Editing a nanobody against a DUF5071 domain protein

The starting design is a nanobody (VHH) that sets all three CDR loops against a largely helical surface of a DUF5071 domain-containing protein from Pseudomonadota. Nothing here was measured: the structures and all effects on binding are computed.

Target: MRSDLAALLPKDKMDTERAKAIIALNHAEVEPLLPALLEWMQDINWPVAQVLQPFLARVGRPLAPHVRNVLETDDDVWKGWVLRHIVAESPELQAMLGGDIERLANHPTPGERAEELDILAKELLA

Starting nanobody: QVQLVESGGGLVQAGGSLRLSCAASGFTFEIYPMYWYRQAPGKEREWVAAIQPVLGNTRYADSVKGRFTISRDNAKNTVYLQMNSLKPEDTAVYYCNVQVYGFYGETTNYWGQGTQVTVSA

The two are predicted to dock like this:
Amino acid sequence: MRSDLAALLPKDKMDTERAKAIIALNHAEVEPLLPALLEWMQDINWPVAQVLQPFLARVGRPLAPHVRNVLETDDDVWKGWVLRHIVAESPELQAMLGGDIERLANHPTPGERAEELDILAKELLA
Amino acid sequence: QVQLVESGGGLVQAGGSLRLSCAASGFTFEIYPMYWYRQAPGKEREWVAAIQPVLGNTRYADSVKGRFTISRDNAKNTVYLQMNSLKPEDTAVYYCNVQVYGFYGETTNYWGQGTQVTVSA
């Protein structure tokens, strides 16, 4: 693990140069950064989110625990961006997160329902 | 050698306040989400609060929303839990937690020793 991992992170939502540098790294080097990288998926319209989204959608299994952590938050908009733009494009994450997706489909919180995450989850299960 | 050391617990009367601290070492603190959990006697450990490392988003269990505030100081490798308007049902051992990531989805949960919070009626 690199000793200077925090220095690799984008400095703000506009720092696409660091985002581009991160997605060019070896995937094993990036794995400790994955939860921090998911924070930039809080709004898909951020320039950093646009750079990171295709990379994160291809990570697969290593991303699963971090997506689960996002789904356990109260930030229902963040959950929605991650589901629509990462999980929906990753059959591996869909398989690993099956129980979490079923919970969203069948037992959504009021906020999750307001963001239509139950509808999205049912589509993912189909 | 991940270490988490909680402090700040104690005995307080209902309606009072306490501030818990968790000093962290042995990992790159500023890139990991940090969590507080608690365990009351005879109950399972339950999640209380979480804070994200970069943008600082916070989340709380319904039972503590509006009364507890989680914060972090990345320069000091420390996470805090400010507990206000304490109730007897908040009595528990409070634990700091981090999930440290390895290769290909491997993760290890680390827990501190816990700090006792007792709220008297």

Numbering is sequential along each chain, not by an antibody scheme. In CDR1, I31 rests on a hydrophobic patch made of target L5, A6, P32 and L33. In CDR2, V54 and L55 cover target A36, W40 and W46, and their backbone hydrogen bonds to target E39. CDR3 lies over target A28, E31, P32, P35 and H66, while framework K65 forms a salt bridge with target D74. All edits are to the nanobody, and each mutant is compared with the reference, meaning the best design so far.

1. T28I and Y32F, both in CDR1, give higher predicted affinity. T28 only grazes target A6, whereas I28 lies against target M1, S3 and L5. F32 settles onto target M1 and P32, which the tyrosine hardly reaches. More nonpolar side chains plausibly suit this greasy patch, though neither edit is tested alone. The mutant becomes the reference.

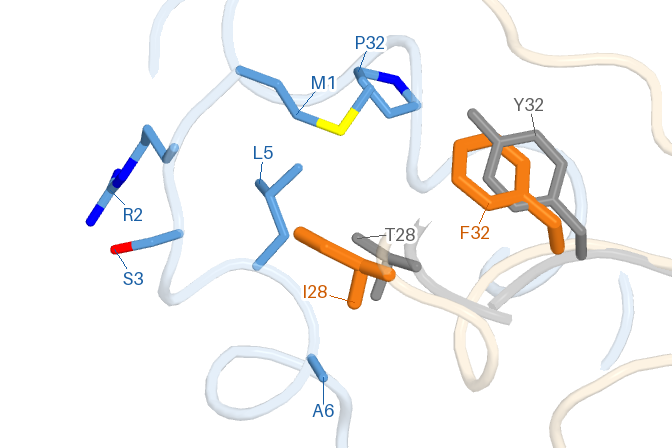
T28I and Y32F near target M1, S3, L5, A6 and P32, with old side chains gray, new ones orange and target residues blue. Throughout, dashed lines are the polar contacts of just the one model drawn; the discussion ignores those that don't recur across predictions.

2. With N57T in CDR2 and F103M in CDR3, predicted affinity is higher. T57 keeps the asparagine's hydrogen bond to target Q42 and its contact with target W78. The flexible M103 touches target E29 as well as A28, where the phenylalanine sat. The gain could come from either edit, and both carry forward.

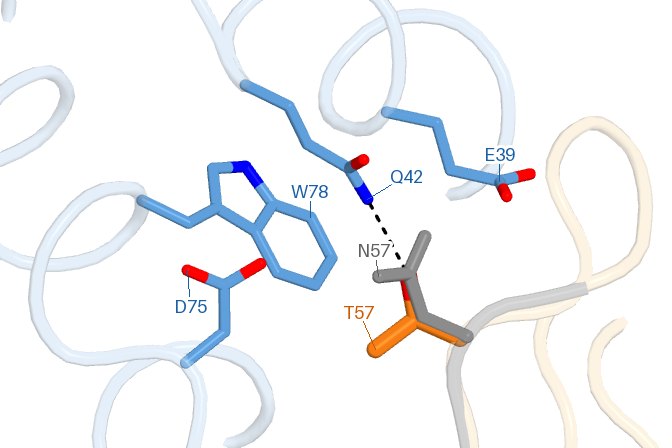
N57T beside target E39, Q42, D75 and W78.

3. P33R in CDR1 plus L55E in CDR2 makes predicted affinity far lower. In the reference, P33 sits against target P35, and L55 against target E39, W40 and W46. The mutant cannot be placed reliably, so its contacts are unknown. A likely problem is putting charges into nonpolar contacts, including a carboxylate next to target E39. The reference stays.

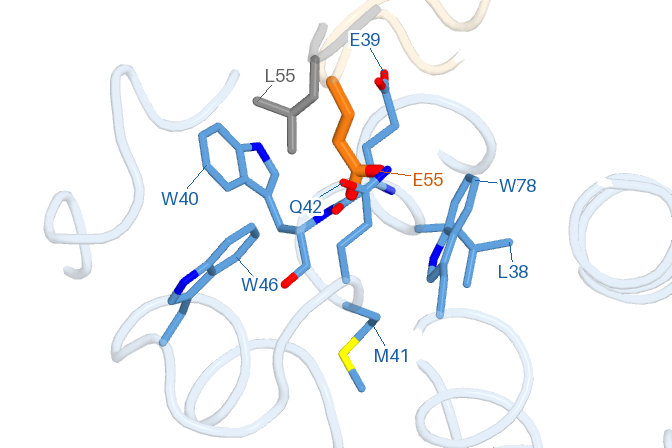
L55E laid onto the reference pose, near target E39, W40 and W46.

4. Q52W in CDR2 and Y101L in CDR3 lower predicted affinity sharply. W52 adds target N69 and T73 to the glutamine's contacts with E39 and W78. L101 keeps target H66 but trades P35 for E31 and P32. Nanobody T57 also gains hydrogen bonds to target E39, while nanobody F32 leaves target P32. The bulky indole may shift the fit, but the extra contacts do not explain the loss. Neither edit is kept.

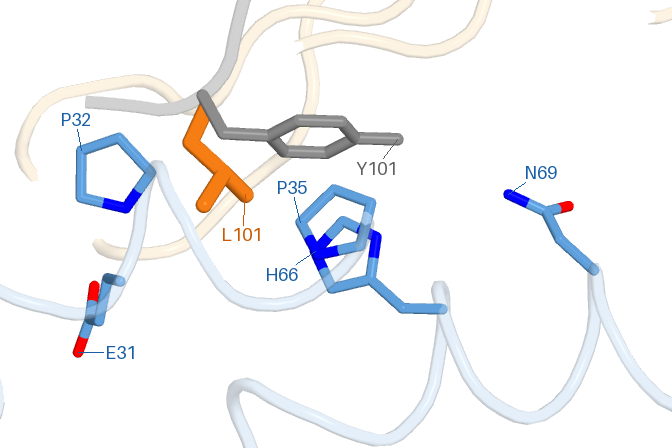
Y101L among target E31, P32, P35, H66 and N69.

5. For E30S in CDR1 with E106D and T107V in CDR3, predicted affinity comes out higher. S30 only brushes target A6, which E30 rested on, and positions 106 and 107 have no lasting target contact before or after. Nanobody F32 loses target M1. These contacts offer no clear reason for the gain, but all three edits enter the reference.

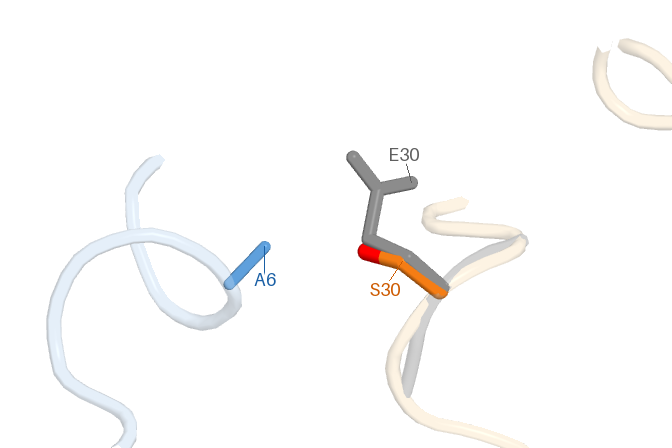
E30S next to target A6.

6. Combining Q52D, T57R and Y101K gives much lower predicted affinity. The reference has Q52 against target E39 and W78, T57 hydrogen bonded to target Q42, and Y101 on target H66. No dependable pose emerges for the mutant. Aspartate may repel target E39, and arginine may be too long for the threonine's site. The edits are dropped.

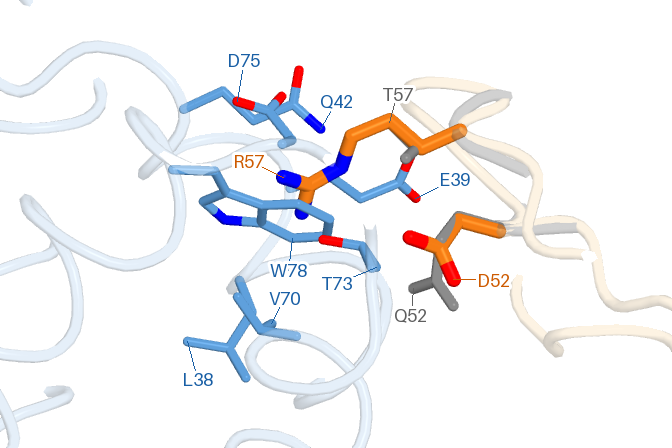
T57R and Q52D overlaid on the reference pose, near target E39, Q42, T73 and W78.

7. Y101W and M103D, both in CDR3, leave predicted affinity far lower. W101 reaches target P65 as well as H66, but D103 gives up the methionine's contacts with target A28 and E29. Nanobody Y104 also loses target A28, and nanobody F32 moves from target P32 to M1. Repulsion between D103 and target E29 and E31 is plausible, although the tryptophan may contribute. The reference is unchanged.

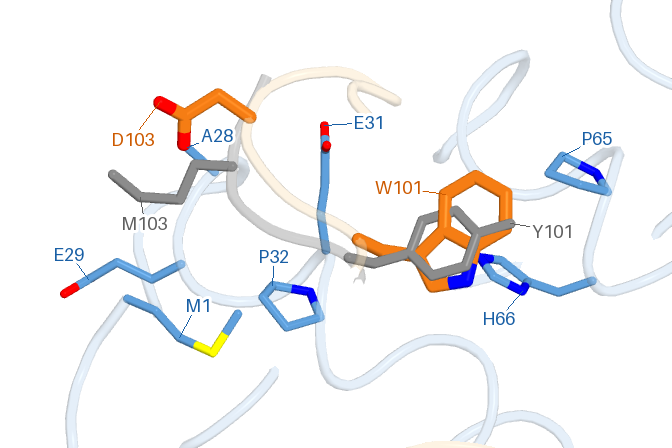
Y101W and M103D with target A28, E29, E31, P65 and H66.

8. I31V alone lowers predicted affinity by a large margin. Valine still touches target L5, A6 and L33 but no longer reaches P32. Elsewhere, nanobody M103 loses target E29, while nanobody F32 gains target M1 and nanobody Q52 gains a hydrogen bond to the backbone of target P35. Isoleucine's extra carbon seems important for filling this hydrophobic patch, and I31 stays.

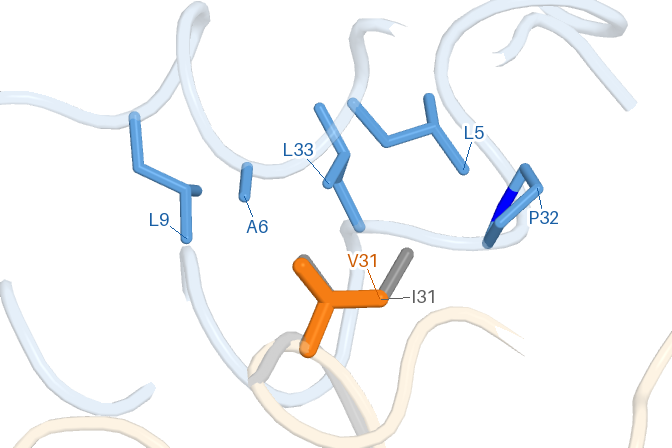
I31V against target L5, A6, L9, P32 and L33.

9. With S30E, M103D and D106E, predicted affinity is much lower. The mutant has no trustworthy pose to compare with the reference, where S30 skims target A6, M103 meets target A28 and E29, and D106 makes no steady contact. Two edits merely restore starting residues, so suspicion falls on aspartate near an acidic stretch of the target, as in mutant 7, though it is not isolated. None is retained.

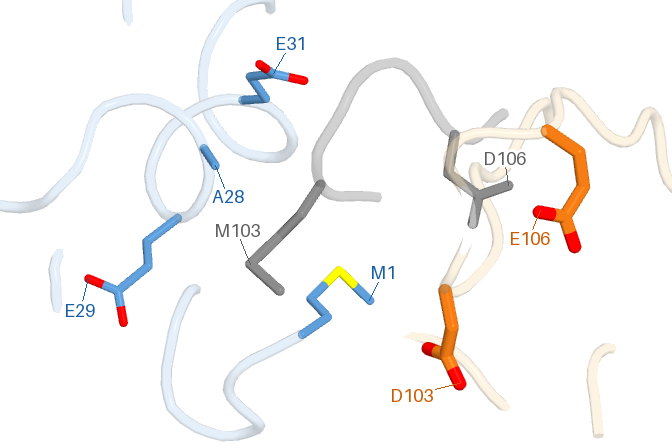
M103D and D106E superimposed on the reference pose, with target M1, A28, E29 and E31.

10. R59L in CDR2 and Y101F in CDR3 result in lower predicted affinity. L59 still touches target E72 and T73 but cannot form the arginine's salt bridge with E72. F101 stays on target H66, as the tyrosine does. The lost charge pair is the likelier cause, though the missing hydroxyl could matter too. The reference stands.

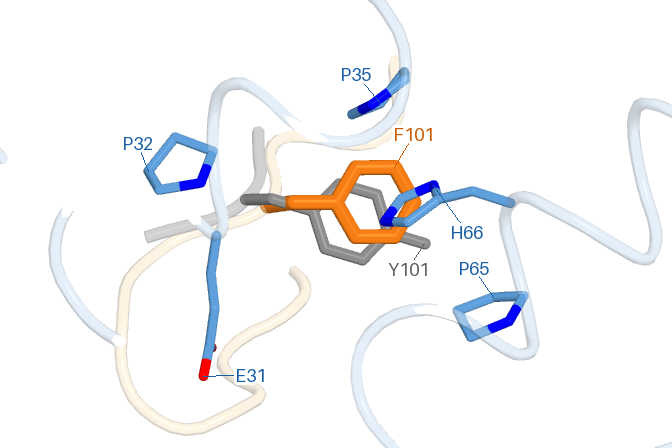
Y101F near target E31, P32, P35, P65 and H66.

11. After Y101I and G102K, predicted affinity is about the same. I101 exchanges target H66 for E31, P32 and P35. K102 reaches target M1, whereas the glycine only grazes target E31 and P32. The new contacts may offset the lost one, so a ring at 101 is not essential in this pairing. The edits are not adopted.

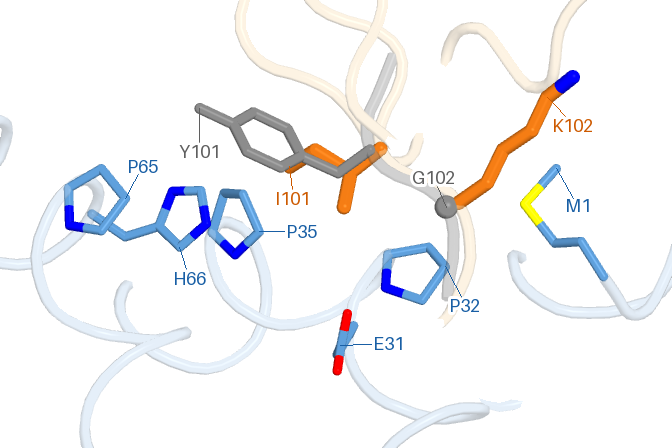
Y101I and G102K with target M1, E31, P32, P35 and H66.

12. Pairing I31V with M103F gives lower predicted affinity. V31 again misses target P32, although it picks up L9, and F103 keeps target A28 but not E29. Nanobody F32 and Q52 gain the same contacts as in mutant 8. The drop is smaller than for I31V alone, which cautions against assuming methionine beats phenylalanine at 103. Both edits are discarded.

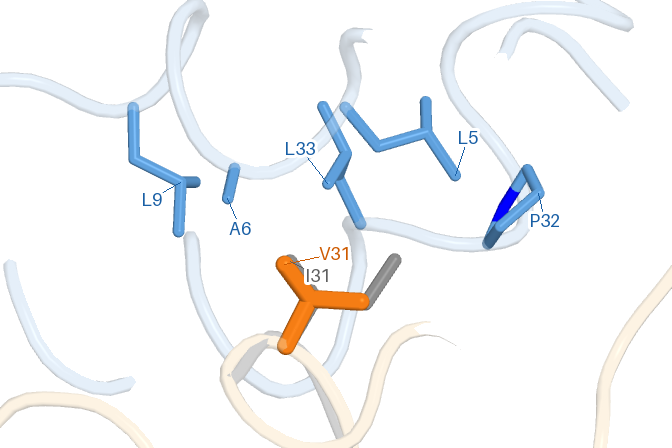
I31V surrounded by target L5, A6, L9, P32 and L33.

13. Q99E, in CDR3, makes predicted affinity higher. Neither glutamine nor glutamate here touches the target consistently, so contacts do not account for it. An effect on loop shape or longer-range electrostatics is possible. This mutant is the new reference.

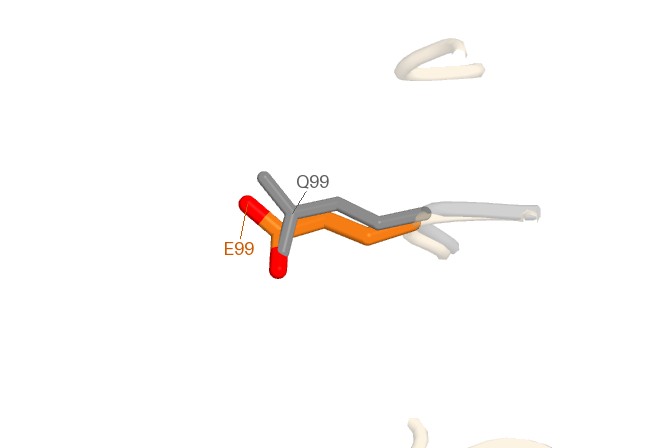
Q99E, with no target residue close enough to draw.

14. With I28F in CDR1, predicted affinity is lower. The ring keeps the isoleucine's contacts with target S3 and L5 and adds D4. A compact aliphatic side chain may fit better than a ring that extends toward an acidic residue. I28 remains.

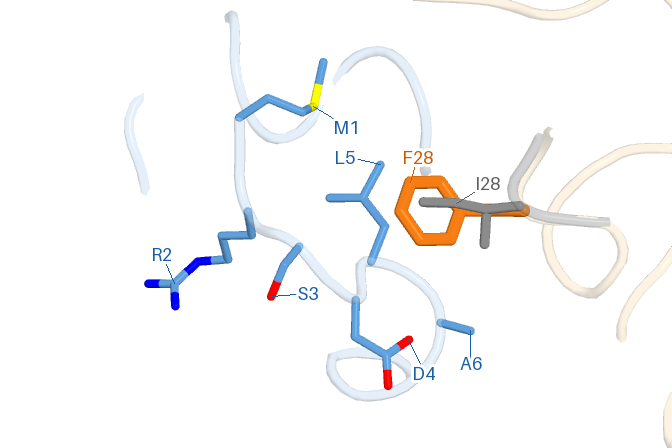
I28F alongside target residues M1 through A6.

15. I31L, L55Q and G56R together send predicted affinity far lower, and the mutant finds no reliable pose. Leucine changes the shape presented to target L5, A6, P32 and L33, and glutamine puts a polar group where L55 meets target W40 and W46. Arginine replaces a glycine whose backbone hydrogen bonds to target E39, perhaps straining the loop. Any of these could be responsible, and none carries forward.

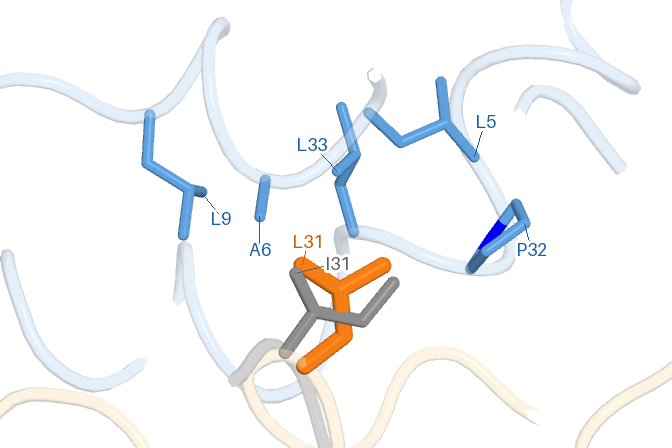
I31L placed on the reference pose, near target L5, A6, L9, P32 and L33.

16. Y35P in CDR1 with R59K in CDR2 yields much lower predicted affinity. K59 preserves the arginine's contacts with target E72 and T73, including the salt bridge. Proline loses the tyrosine's hydrogen bond to target N69 and may distort the nanobody's backbone, making it the likelier cause. The reference is kept.

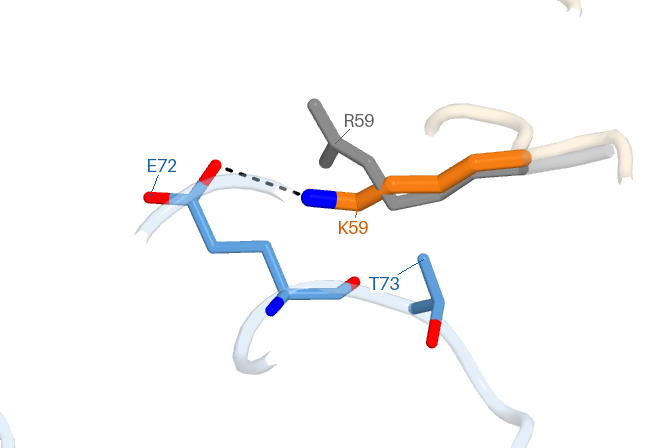
R59K beside target E72 and T73.

The best design overall is mutant 13, with far higher predicted affinity than the start and a confidently modelled interface. It carries T28I, E30S, Y32F, N57T, Q99E, F103M, E106D and T107V.

Final nanobody: QVQLVESGGGLVQAGGSLRLSCAASGFIFSIFPMYWYRQAPGKEREWVAAIQPVLGTTRYADSVKGRFTISRDNAKNTVYLQMNSLKPEDTAVYYCNVEVYGMYGDVTNYWGQGTQVTVSA

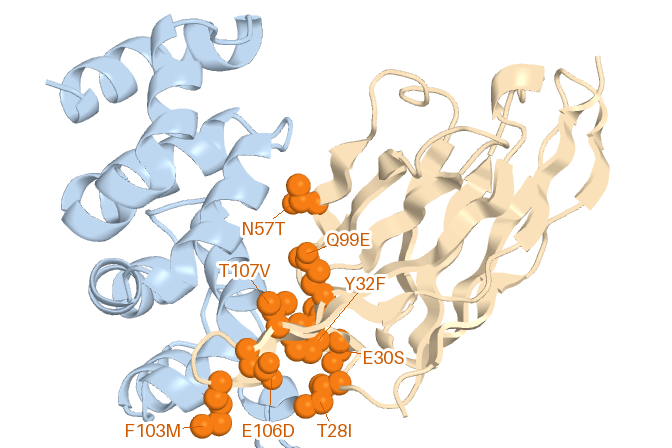
The final complex, with the target pale blue, the nanobody pale orange and side chains that differ from the start as orange spheres.

The predictions favor a binder that covers the target's patch around L5, A6, P32 and L33 with closely fitting nonpolar side chains. Isoleucine is preferred over valine at 31 and over phenylalanine at 28, with F32 and P33 alongside. In CDR2, the favored designs keep V54, L55 and G56, whose backbone hydrogen bonds to target E39 while the valine and leucine cover target W40 and W46.

Around these sit polar contacts: Y35 to target N69, T57 to target Q42, and positive residues at 59 and 65 facing target E72 and D74. In CDR3, the predictions favor a hydrophobic residue at 103, backbone hydrogen bonds from Y104 and G105 to target E31, and, for unclear reasons, glutamate at 99.

Mutants that put charges at 33, 52, 55, 56, 57, 101 or 103, or proline at 35, all have far lower predicted affinity, although each of those edits came with others. Acidic side chains facing target E29, E31 or E39 look especially risky, and larger rings that simply touch more of the target bring no predicted benefit in these mutants.